Antibody substitutions against a Symbiobacterium LexA repressor domain

The starting design is an antibody Fv set against a LexA repressor DNA-binding domain-containing protein from Symbiobacterium. All structures, gains, losses and ties here are computed, not measured.

Target: MTTSYADEALIDSLQRTNARLQEENRLLRQMLNLTPAQRRVYQAIAELEQELGYAPTLRQVADRAGLRSTATVHAHLQRLLQAGVIRRASRTVGYTTRGQAS

Starting design: VH: QVQLLESGGKLVKPGGSLRLSCAASGFIISMFYNIWIRQAPGKGLEWISYINISGNRIIYADSLMGRFTISRDNAKNSLYLQMNSLRTEDTAVYYCARALFELISSGRLVRVMSHWGQGTLVTVSS VL: DIVMTQSPLSLPVTPGEPASISCRSSQSLVNSNGKNWLEWYLQKPGQSPQLLIYLASNRFSGVPDRFSGSGSGTDFTLKISRVEAEDAGVYYCMQSLLSPRTFGGGTKVEIK

Backbone model:
């Protein structure tokens, strides 16, 4: 009976850990499930950055990936953003939380 | 959440070898650029090696003189630094870092070292 | 390799007052697209480094607006408009134009 507080604290800790692991697992699965087209866009970004010495524009990515429209590149970038393999810059407002995960 | 945890730093005699590990959590290590940076006690930062997302481009600082090897093990989601022929000047805290592309409002992509581990201390002494 | 030179080496600052840190590169950090490939990092006592500024003047996510970067070519400046106690640490510039990347020697900002 004296163990009920300790048991409740342990259960709460395990539940928080489980929730954190489930969210991490979901994000990792998004990275693994990138389509070949999405991976090709990501590869094009990396190839161009290596060749240019700086990160490419969306037009340059479209040309390298064999895509006619930058709108198509943008659509693939949204999936890369959702998967966390690239990150959207956020505006700084001076009082925002530091160390926010990408 | 994205985390990097270095391990394996210890005291080693000159001429010895040591392998450092960097365990990644919250991301797949082979989908990003990975970098080793070191900092000798009381000194500044030194970029020492890097591996790109495909693993087909690896760059070392000239100061390493071919003594170090960077690698990844996808099954363990880990980055490694194999250090051979250690010298006293290799004494440092060794950090691993992850770089990724950031999309800014102009529509341009910029690669940045956004996440760093906490470091592991390597001491090379007689 | 591109040599990065910082000044001053040490900068004692009274809280609330401005601070200015200089960084010079041995060659231009401007590439063909006109961007300056210069980054600023802060290493607080007992912590790993954190990115503050990229492309000479862009604040990284979560960095307060009291930090600003400026300069072009070979001469760059980081300014802190009103230094706070939490800003203490060693500031490093790094060139991101060529491999290997190279850091400046650091500037230690101390709160008086």
């Amino acid at each position: 009976m004296t163990t009920s507080y300790a048991d409740e604290a342990l259960i709460d800790s395990l539940q928080r850990t489980n929730a954190r692991l489930q969210e991490e697992n979901r994000l990792l699965r998004q990275m693994l499930n990138l389509t070949p087209a999405q991976r090709r866009v990501y590869q094009a970004i990396a190839e161009l950055e290596q060749e240019l010495g700086y990160a490419p524009t969306l037009r340059q990515v479209a040309d390298r990936a064999g895509l006619r429209s930058t709108a198509t590149v943008h659509a693939h970038l949204q999936r890369l953003l959702q998967a966390g393999v690239i990150r959207r810059a956020s505006r700084t407002v001076g009082y925002t939380t530091r160390g926010q995960a990408s | 959440q994205v985390q990097l945890l270095e391990s394996g730093g210890k005291l080693v005699k000159p001429g010895g070898s040591l392998r450092l590990s960097c365990a990644a959590s919250g991301f797949i290590i082979s989908m990003f650029y990975n970098i080793w940076i070191r900092q000798a006690p009381g000194k500044g930062l030194e970029w020492i090696s890097y591996i790109n997302i495909s693993g087909n481009r690896i760059i070392y600082a000239d100061s390493l003189m071919g003594r170090f090897t960077i690698s990844r093990d996808n099954a363990k989601n880990s980055l490694y630094l194999q250090m051979n022929s250690l010298r006293t000047e290799d004494t440092a805290v060794y950090y691993c870092a992850r770089a990724l592309f950031e999309l800014i409002s102009s529509g341009r992509l910029v690669r940045v070292m956004s996440h760093w581990g906490q470091g592991t201390l390597v001491t090379v002494s007689s | 390799d591109i040599v990065m030179t910082q000044s001053p080496l040490s900068l004692p600052v009274t809280p609330g007052e401005p601070a200015s840190i200089s960084c010079r590169s041995s060659q231009s950090l401007v590439n063909s697209n006109g961007k300056n490939w210069l980054e600023w990092y802060l290493q607080k006592p007992g912590q790993s480094p954190q990115l503050l500024i990229y492309l000479a003047s862009n604040r990284f996510s979560g960095v307060p607006d009291r930090f600003s970067g400026s300069g072009s070519g070979t001469d760059f400046t980081l300014k802190i408009s009103r230094v706070e106690a939490e800003d203490a640490g060693v500031y490093y510039c790094m060139q991101s134009l060529l491999s290997p990347r190279t850091f400046g020697g650091g500037t230690k900002v101390e709160i008086k």

H: and L: mark the antibody's heavy and light chains, each numbered sequentially; unprefixed residues are the target's. CDR-H1 rests on helical L28, M31, L32 and Y42. CDR-H3 covers I45 and A46, pairs its backbone with the loop at R87 and A89, and forms salt bridges with E49 and R87. CDR-L1 gathers around Y54, in another loop.

1. Which is predicted to bind more tightly, the starting design or the L:W37Y candidate? The candidate, which becomes the best design so far. The CDR-L1 tryptophan lay against Y54, while the smaller tyrosine only grazes G53 and Y54. L:N31 gains a hydrogen bond to the G53 backbone, so reduced bulk may let the loops settle together.

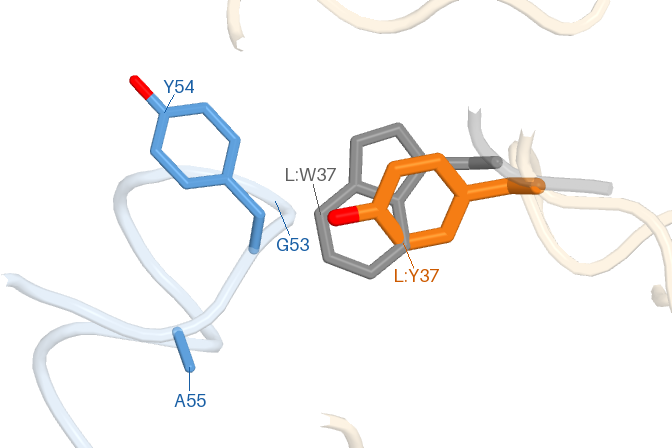
L:W37Y beside G53, Y54 and A55, with the old side chain gray, the new one orange and target residues blue. In every panel, a dashed line is a polar contact in that particular model; the text follows the consensus of the predictions, so the two can differ.

2. Does H:F32Y improve the modelled fit? No, predicted binding falls sharply, and it is dropped. The CDR-H1 phenylalanine touched M31 and V85. Tyrosine keeps V85 and hydrogen-bonds to the G84 backbone, but loses M31, and the L:N31 bond to G53 disappears. These shifts do not clearly explain so large a fall.

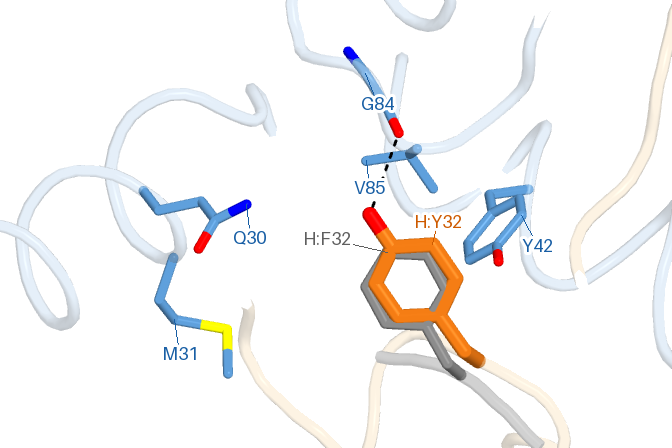
H:F32Y near M31, G84 and V85.

3. Are H:E102Y, H:L109Y and L:Y37V together a predicted improvement or a regression? A large regression, so none is kept. They replace the salt-bridge partner of R87, a leucine against I45 and the tyrosine near Y54. The candidate cannot be placed reliably, leaving its contacts unknown and no single substitution to blame.

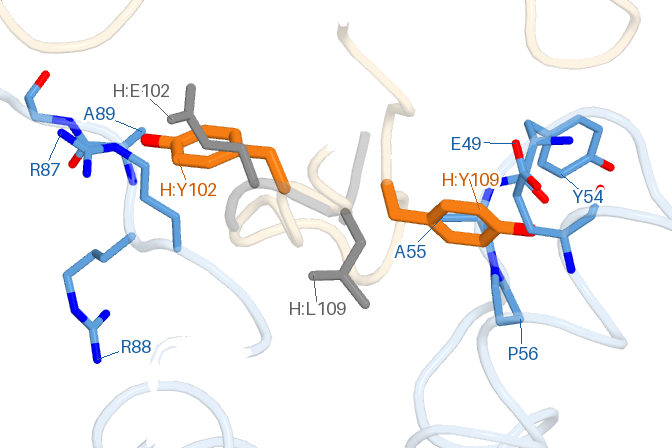
H:L109Y and H:E102Y laid onto the earlier pose, near E49, P56, R87 and A89.

4. Which should bind more tightly, the best design so far or a candidate with H:I28G, H:L103I and H:S105G? The existing design, by a wide predicted margin. Glycine gives up H:I28's hydrophobic contact with M31 and L32. H:I103 keeps the backbone pairing and adds L81 and I86, while H:G105 brushes R88, where serine had no steady partner. Lost packing and extra flexibility could both contribute.

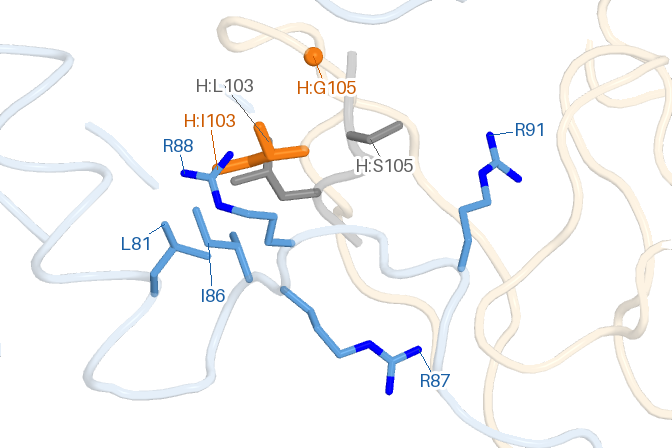
H:L103I and H:S105G near L81, I86, R87 and R88.

5. Do H:G26S, H:Y33H and H:R111A improve the modelled fit? No, predicted binding is far weaker, and all are discarded. H:G26's backbone bond to E24 goes, as does H:R111's salt bridge with E49. Histidine hydrogen-bonds to E49, which tyrosine only skimmed, but may be a poor stand-in for that charge pair. The pose also shifts, blurring individual effects.

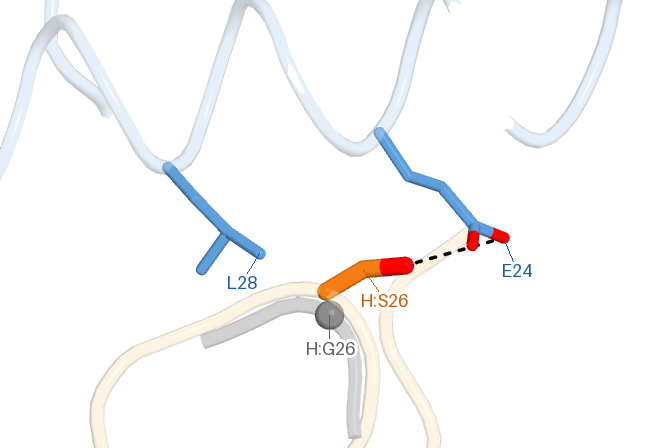
H:G26S beside E24 and L28.

6. Are H:N56D, L:S32T and L:N33D a predicted gain or loss? A gain, and all are carried forward. Position H:56, in CDR-H2, has no steady contact before or after. L:T32 adds a light touch on L52 to serine's on Y54, and L:D33 rests on Y54 as asparagine did. The contacts neither explain the gain nor single out a substitution.

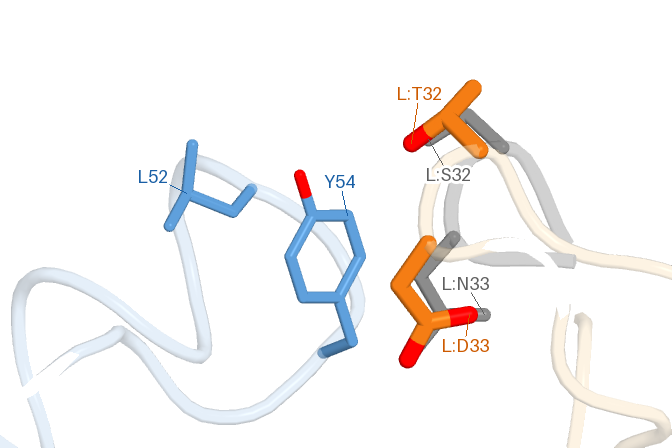
L:N33D and L:S32T beside L52 and Y54.

7. Which is expected to bind more tightly, this updated design or its H:F32Y variant? Neither; they look equivalent, and phenylalanine stays. Tyrosine again trades M31 for a bond to the G84 backbone, but now H:I28 gains L28 and H:M31 gains packing against Y42. Its effect seems to depend on the surrounding design.

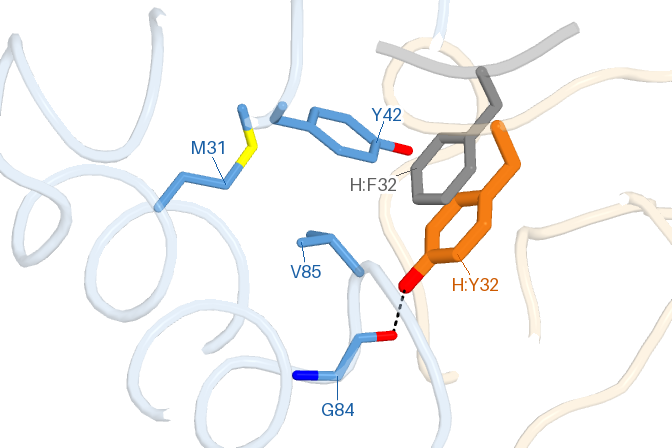
H:F32Y among M31, Y42, G84 and V85.

8. Does H:N52R improve the modelled fit? No, predicted binding worsens, and asparagine stays. Both side chains hydrogen-bond from CDR-H2 to Q50, so arginine adds length and charge without a new partner. Meanwhile H:M31 leaves the target's M31 for Y42 and V85. The cause of the decline is unclear.

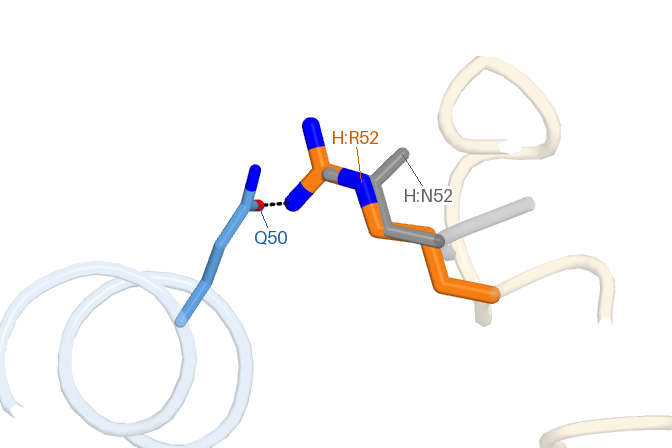
H:N52R beside Q50.

9. Do H:M31D, H:F32Y and L:T32S make a predicted improvement or a regression? A steep regression, and all are rejected. No dependable pose emerges. H:M31 and H:F32 had covered the hydrophobic patch at M31, and L:T32 lay lightly against L52 and Y54. Aspartate is plausibly costly to bury on that patch, though it is not tested alone.

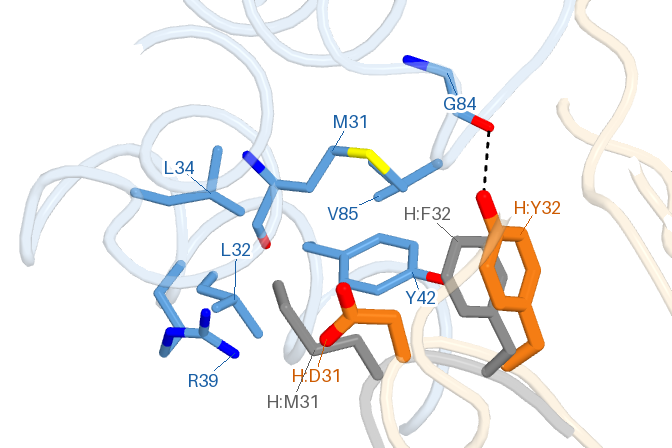
H:F32Y and H:M31D near M31, L32, Y42 and V85.

10. Which should bind more tightly, the best design so far or the H:I28T candidate? The existing design, by prediction. Isoleucine nestles against M31 and L32, whereas the smaller, more polar threonine only skims L28 and M31. This helix face seems to want a substantial hydrophobic partner, consistent with the glycine-bearing candidate.

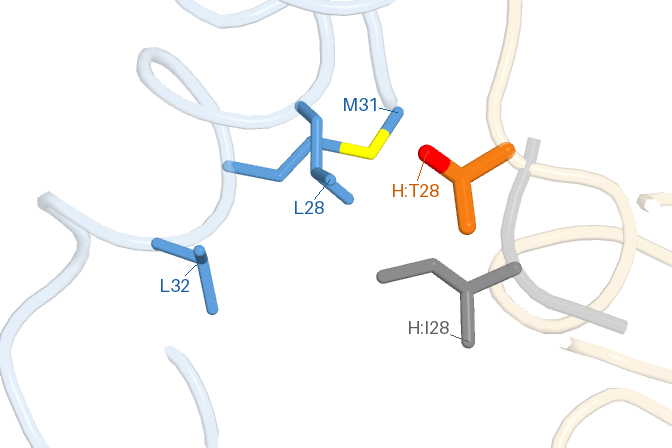
H:I28T beside L28, M31 and L32.

11. Does H:F101Y improve the modelled fit? No, predicted binding declines, and phenylalanine stays. This CDR-H3 ring sits among Y42, I45, A46, E49 and I86. Tyrosine keeps the backbone pairing with R87 and hydrogen-bonds to E49, but loses A46. The new bond may not repay placing a hydroxyl in a largely hydrophobic site.

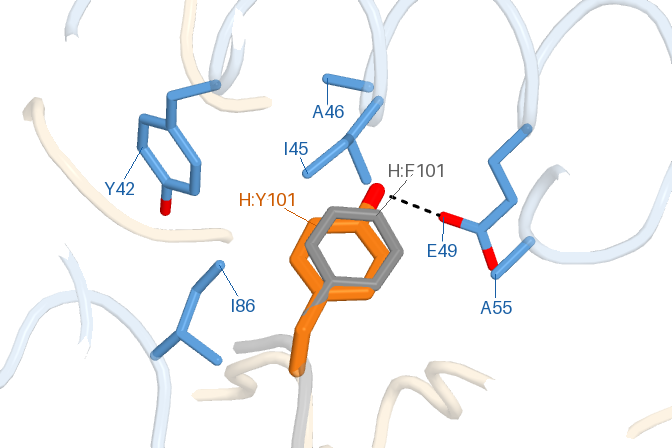
H:F101Y among Y42, I45, A46, E49 and I86.

12. Is H:L109F a predicted improvement or a regression? An improvement, and it is carried forward. Leucine reached only I45. Phenylalanine also meets P56, T57, L58, V61 and L77, and its backbone bonds to that of P56. The larger ring appears to fill a hydrophobic pocket that leucine left mostly empty.

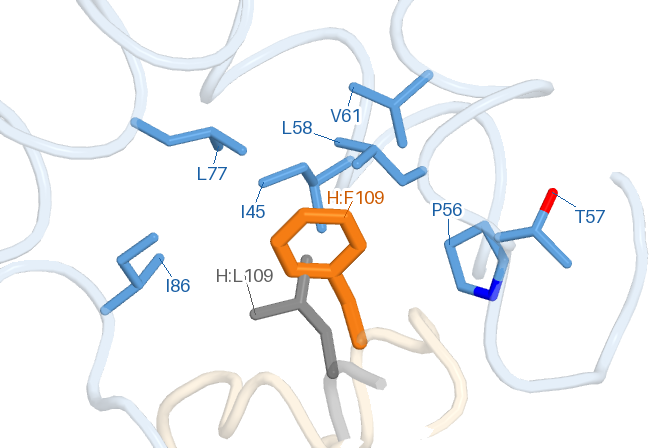
H:L109F among I45, P56, T57, L58, V61 and L77.

13. Which is expected to bind more tightly, the best design so far or the L:S61G candidate? Neither, so serine stays. In CDR-L2 it only brushes the loop from R87 to S90, and glycine is similarly loose near R87, T92 and V93. H:E102 regains its R87 salt bridge without evident benefit.

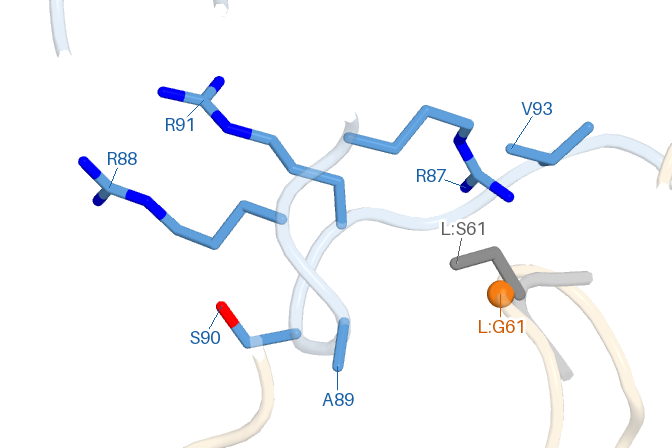
L:S61G near R87 to R91 and V93.

14. Do H:F101V, H:F109Y and L:N31D improve the modelled fit? No, predicted binding drops greatly, and none is kept. The pose is too uncertain to read. Valine shrinks the ring against I45 and A46, tyrosine adds a hydroxyl to the pocket residue, and aspartate lacks the amide that could donate a hydrogen bond to G53. Any of these might hurt.

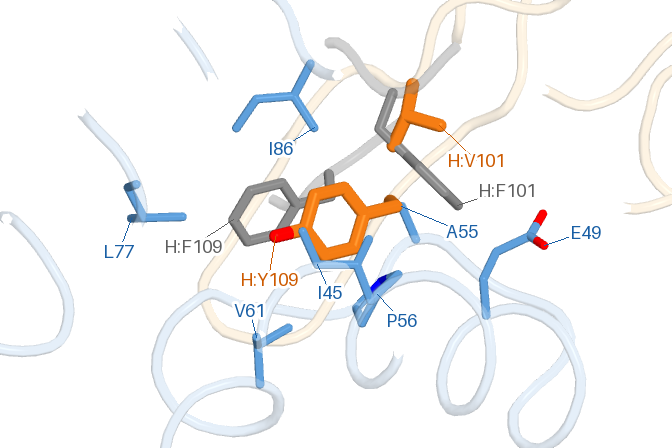
H:F109Y and H:F101V laid onto the earlier pose, near I45, E49, P56, V61 and L77.

15. Is H:L103F a predicted gain or loss? Neither, and leucine stays. Phenylalanine adds contact with L58 and L77 while preserving the backbone bonds to R87 and A89. Isoleucine kept those bonds too, suggesting this position works mainly through its backbone.

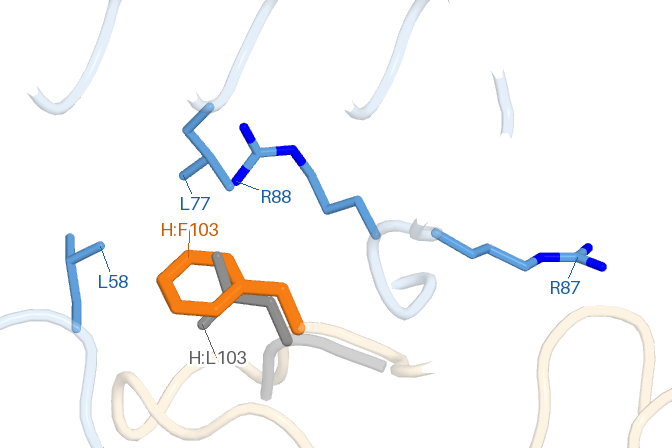
H:L103F near L58, L77, R87 and R88.

16. Which should bind more tightly, the best design so far or a candidate with H:M31Y, H:R108E and H:R111H? The existing design, by a large predicted margin. The candidate finds no trustworthy placement. It replaces the methionine against M31 and V85, reverses the charge of an arginine bonded to the A55 backbone, and removes E49's salt-bridge partner. Their effects cannot be separated.

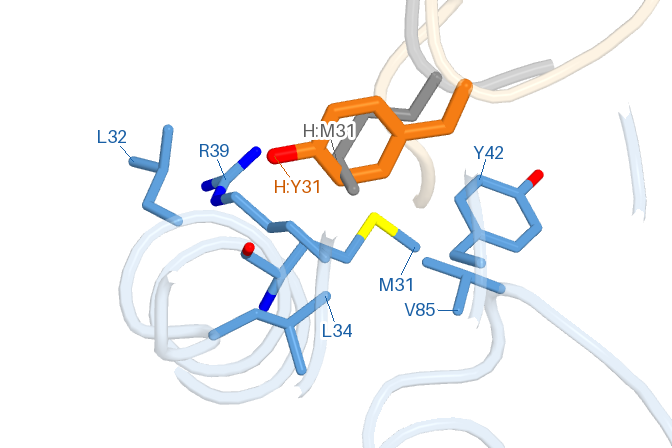
H:M31Y laid onto the earlier pose, near M31, L32, Y42 and V85.

17. Does H:L100M improve the modelled fit? No, predicted binding is about the same, and leucine stays. Both lie against I86 and R87, so a similarly sized hydrophobic side chain seems to serve equally well in this CDR-H3 position.

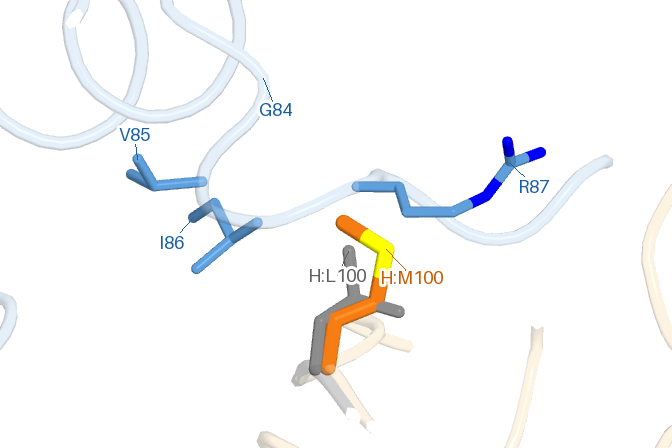
H:L100M beside I86 and R87.

The overall best is candidate 12, carrying L:W37Y, H:N56D, L:S32T, L:N33D and H:L109F. It is predicted to bind far better than the start, with a confidently modelled interface in which L:Y37 rests on Y54 and bonds to the A55 backbone.

Final design: VH: QVQLLESGGKLVKPGGSLRLSCAASGFIISMFYNIWIRQAPGKGLEWISYINISGDRIIYADSLMGRFTISRDNAKNSLYLQMNSLRTEDTAVYYCARALFELISSGRFVRVMSHWGQGTLVTVSS VL: DIVMTQSPLSLPVTPGEPASISCRSSQSLVNTDGKNYLEWYLQKPGQSPQLLIYLASNRFSGVPDRFSGSGSGTDFTLKISRVEAEDAGVYYCMQSLLSPRTFGGGTKVEIK

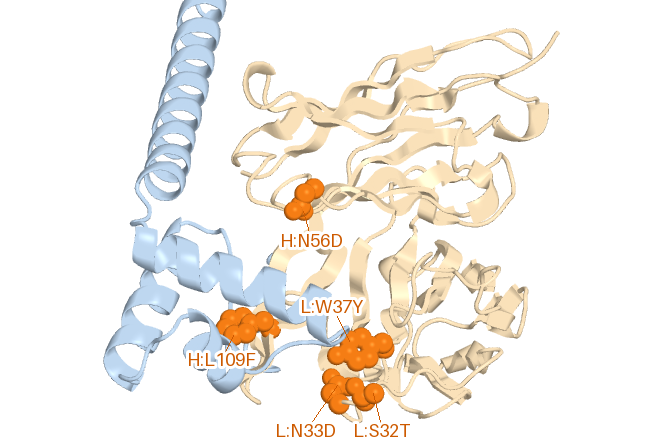
The final complex, with the target pale blue, the binder pale orange and side chains that differ from the start as orange spheres.

What does this target want from a binder? The predictions favor hydrophobic coverage: phenylalanine at H:109 in the pocket of I45, L58, V61 and L77, phenylalanine at H:101 over I45 and A46, and isoleucine at H:28 against M31 and L32. At Y54 they favor tyrosine over tryptophan at L:37, with L:N31 bonding to G53. The best model also keeps H:M31 and H:F32 on M31 and V85, H:R111 paired with E49, and CDR-H3 backbone bonds to P56, L58, R87 and A89. Positions H:100, H:103 and L:61 tolerate some change.

The predictions argue against a small polar residue at H:28, arginine at H:52, and hydroxyls on the rings at H:32 and H:101, where new hydrogen bonds bring no gain. Replacing H:M31 or H:R111 also looks risky, though that evidence comes only from combined substitutions.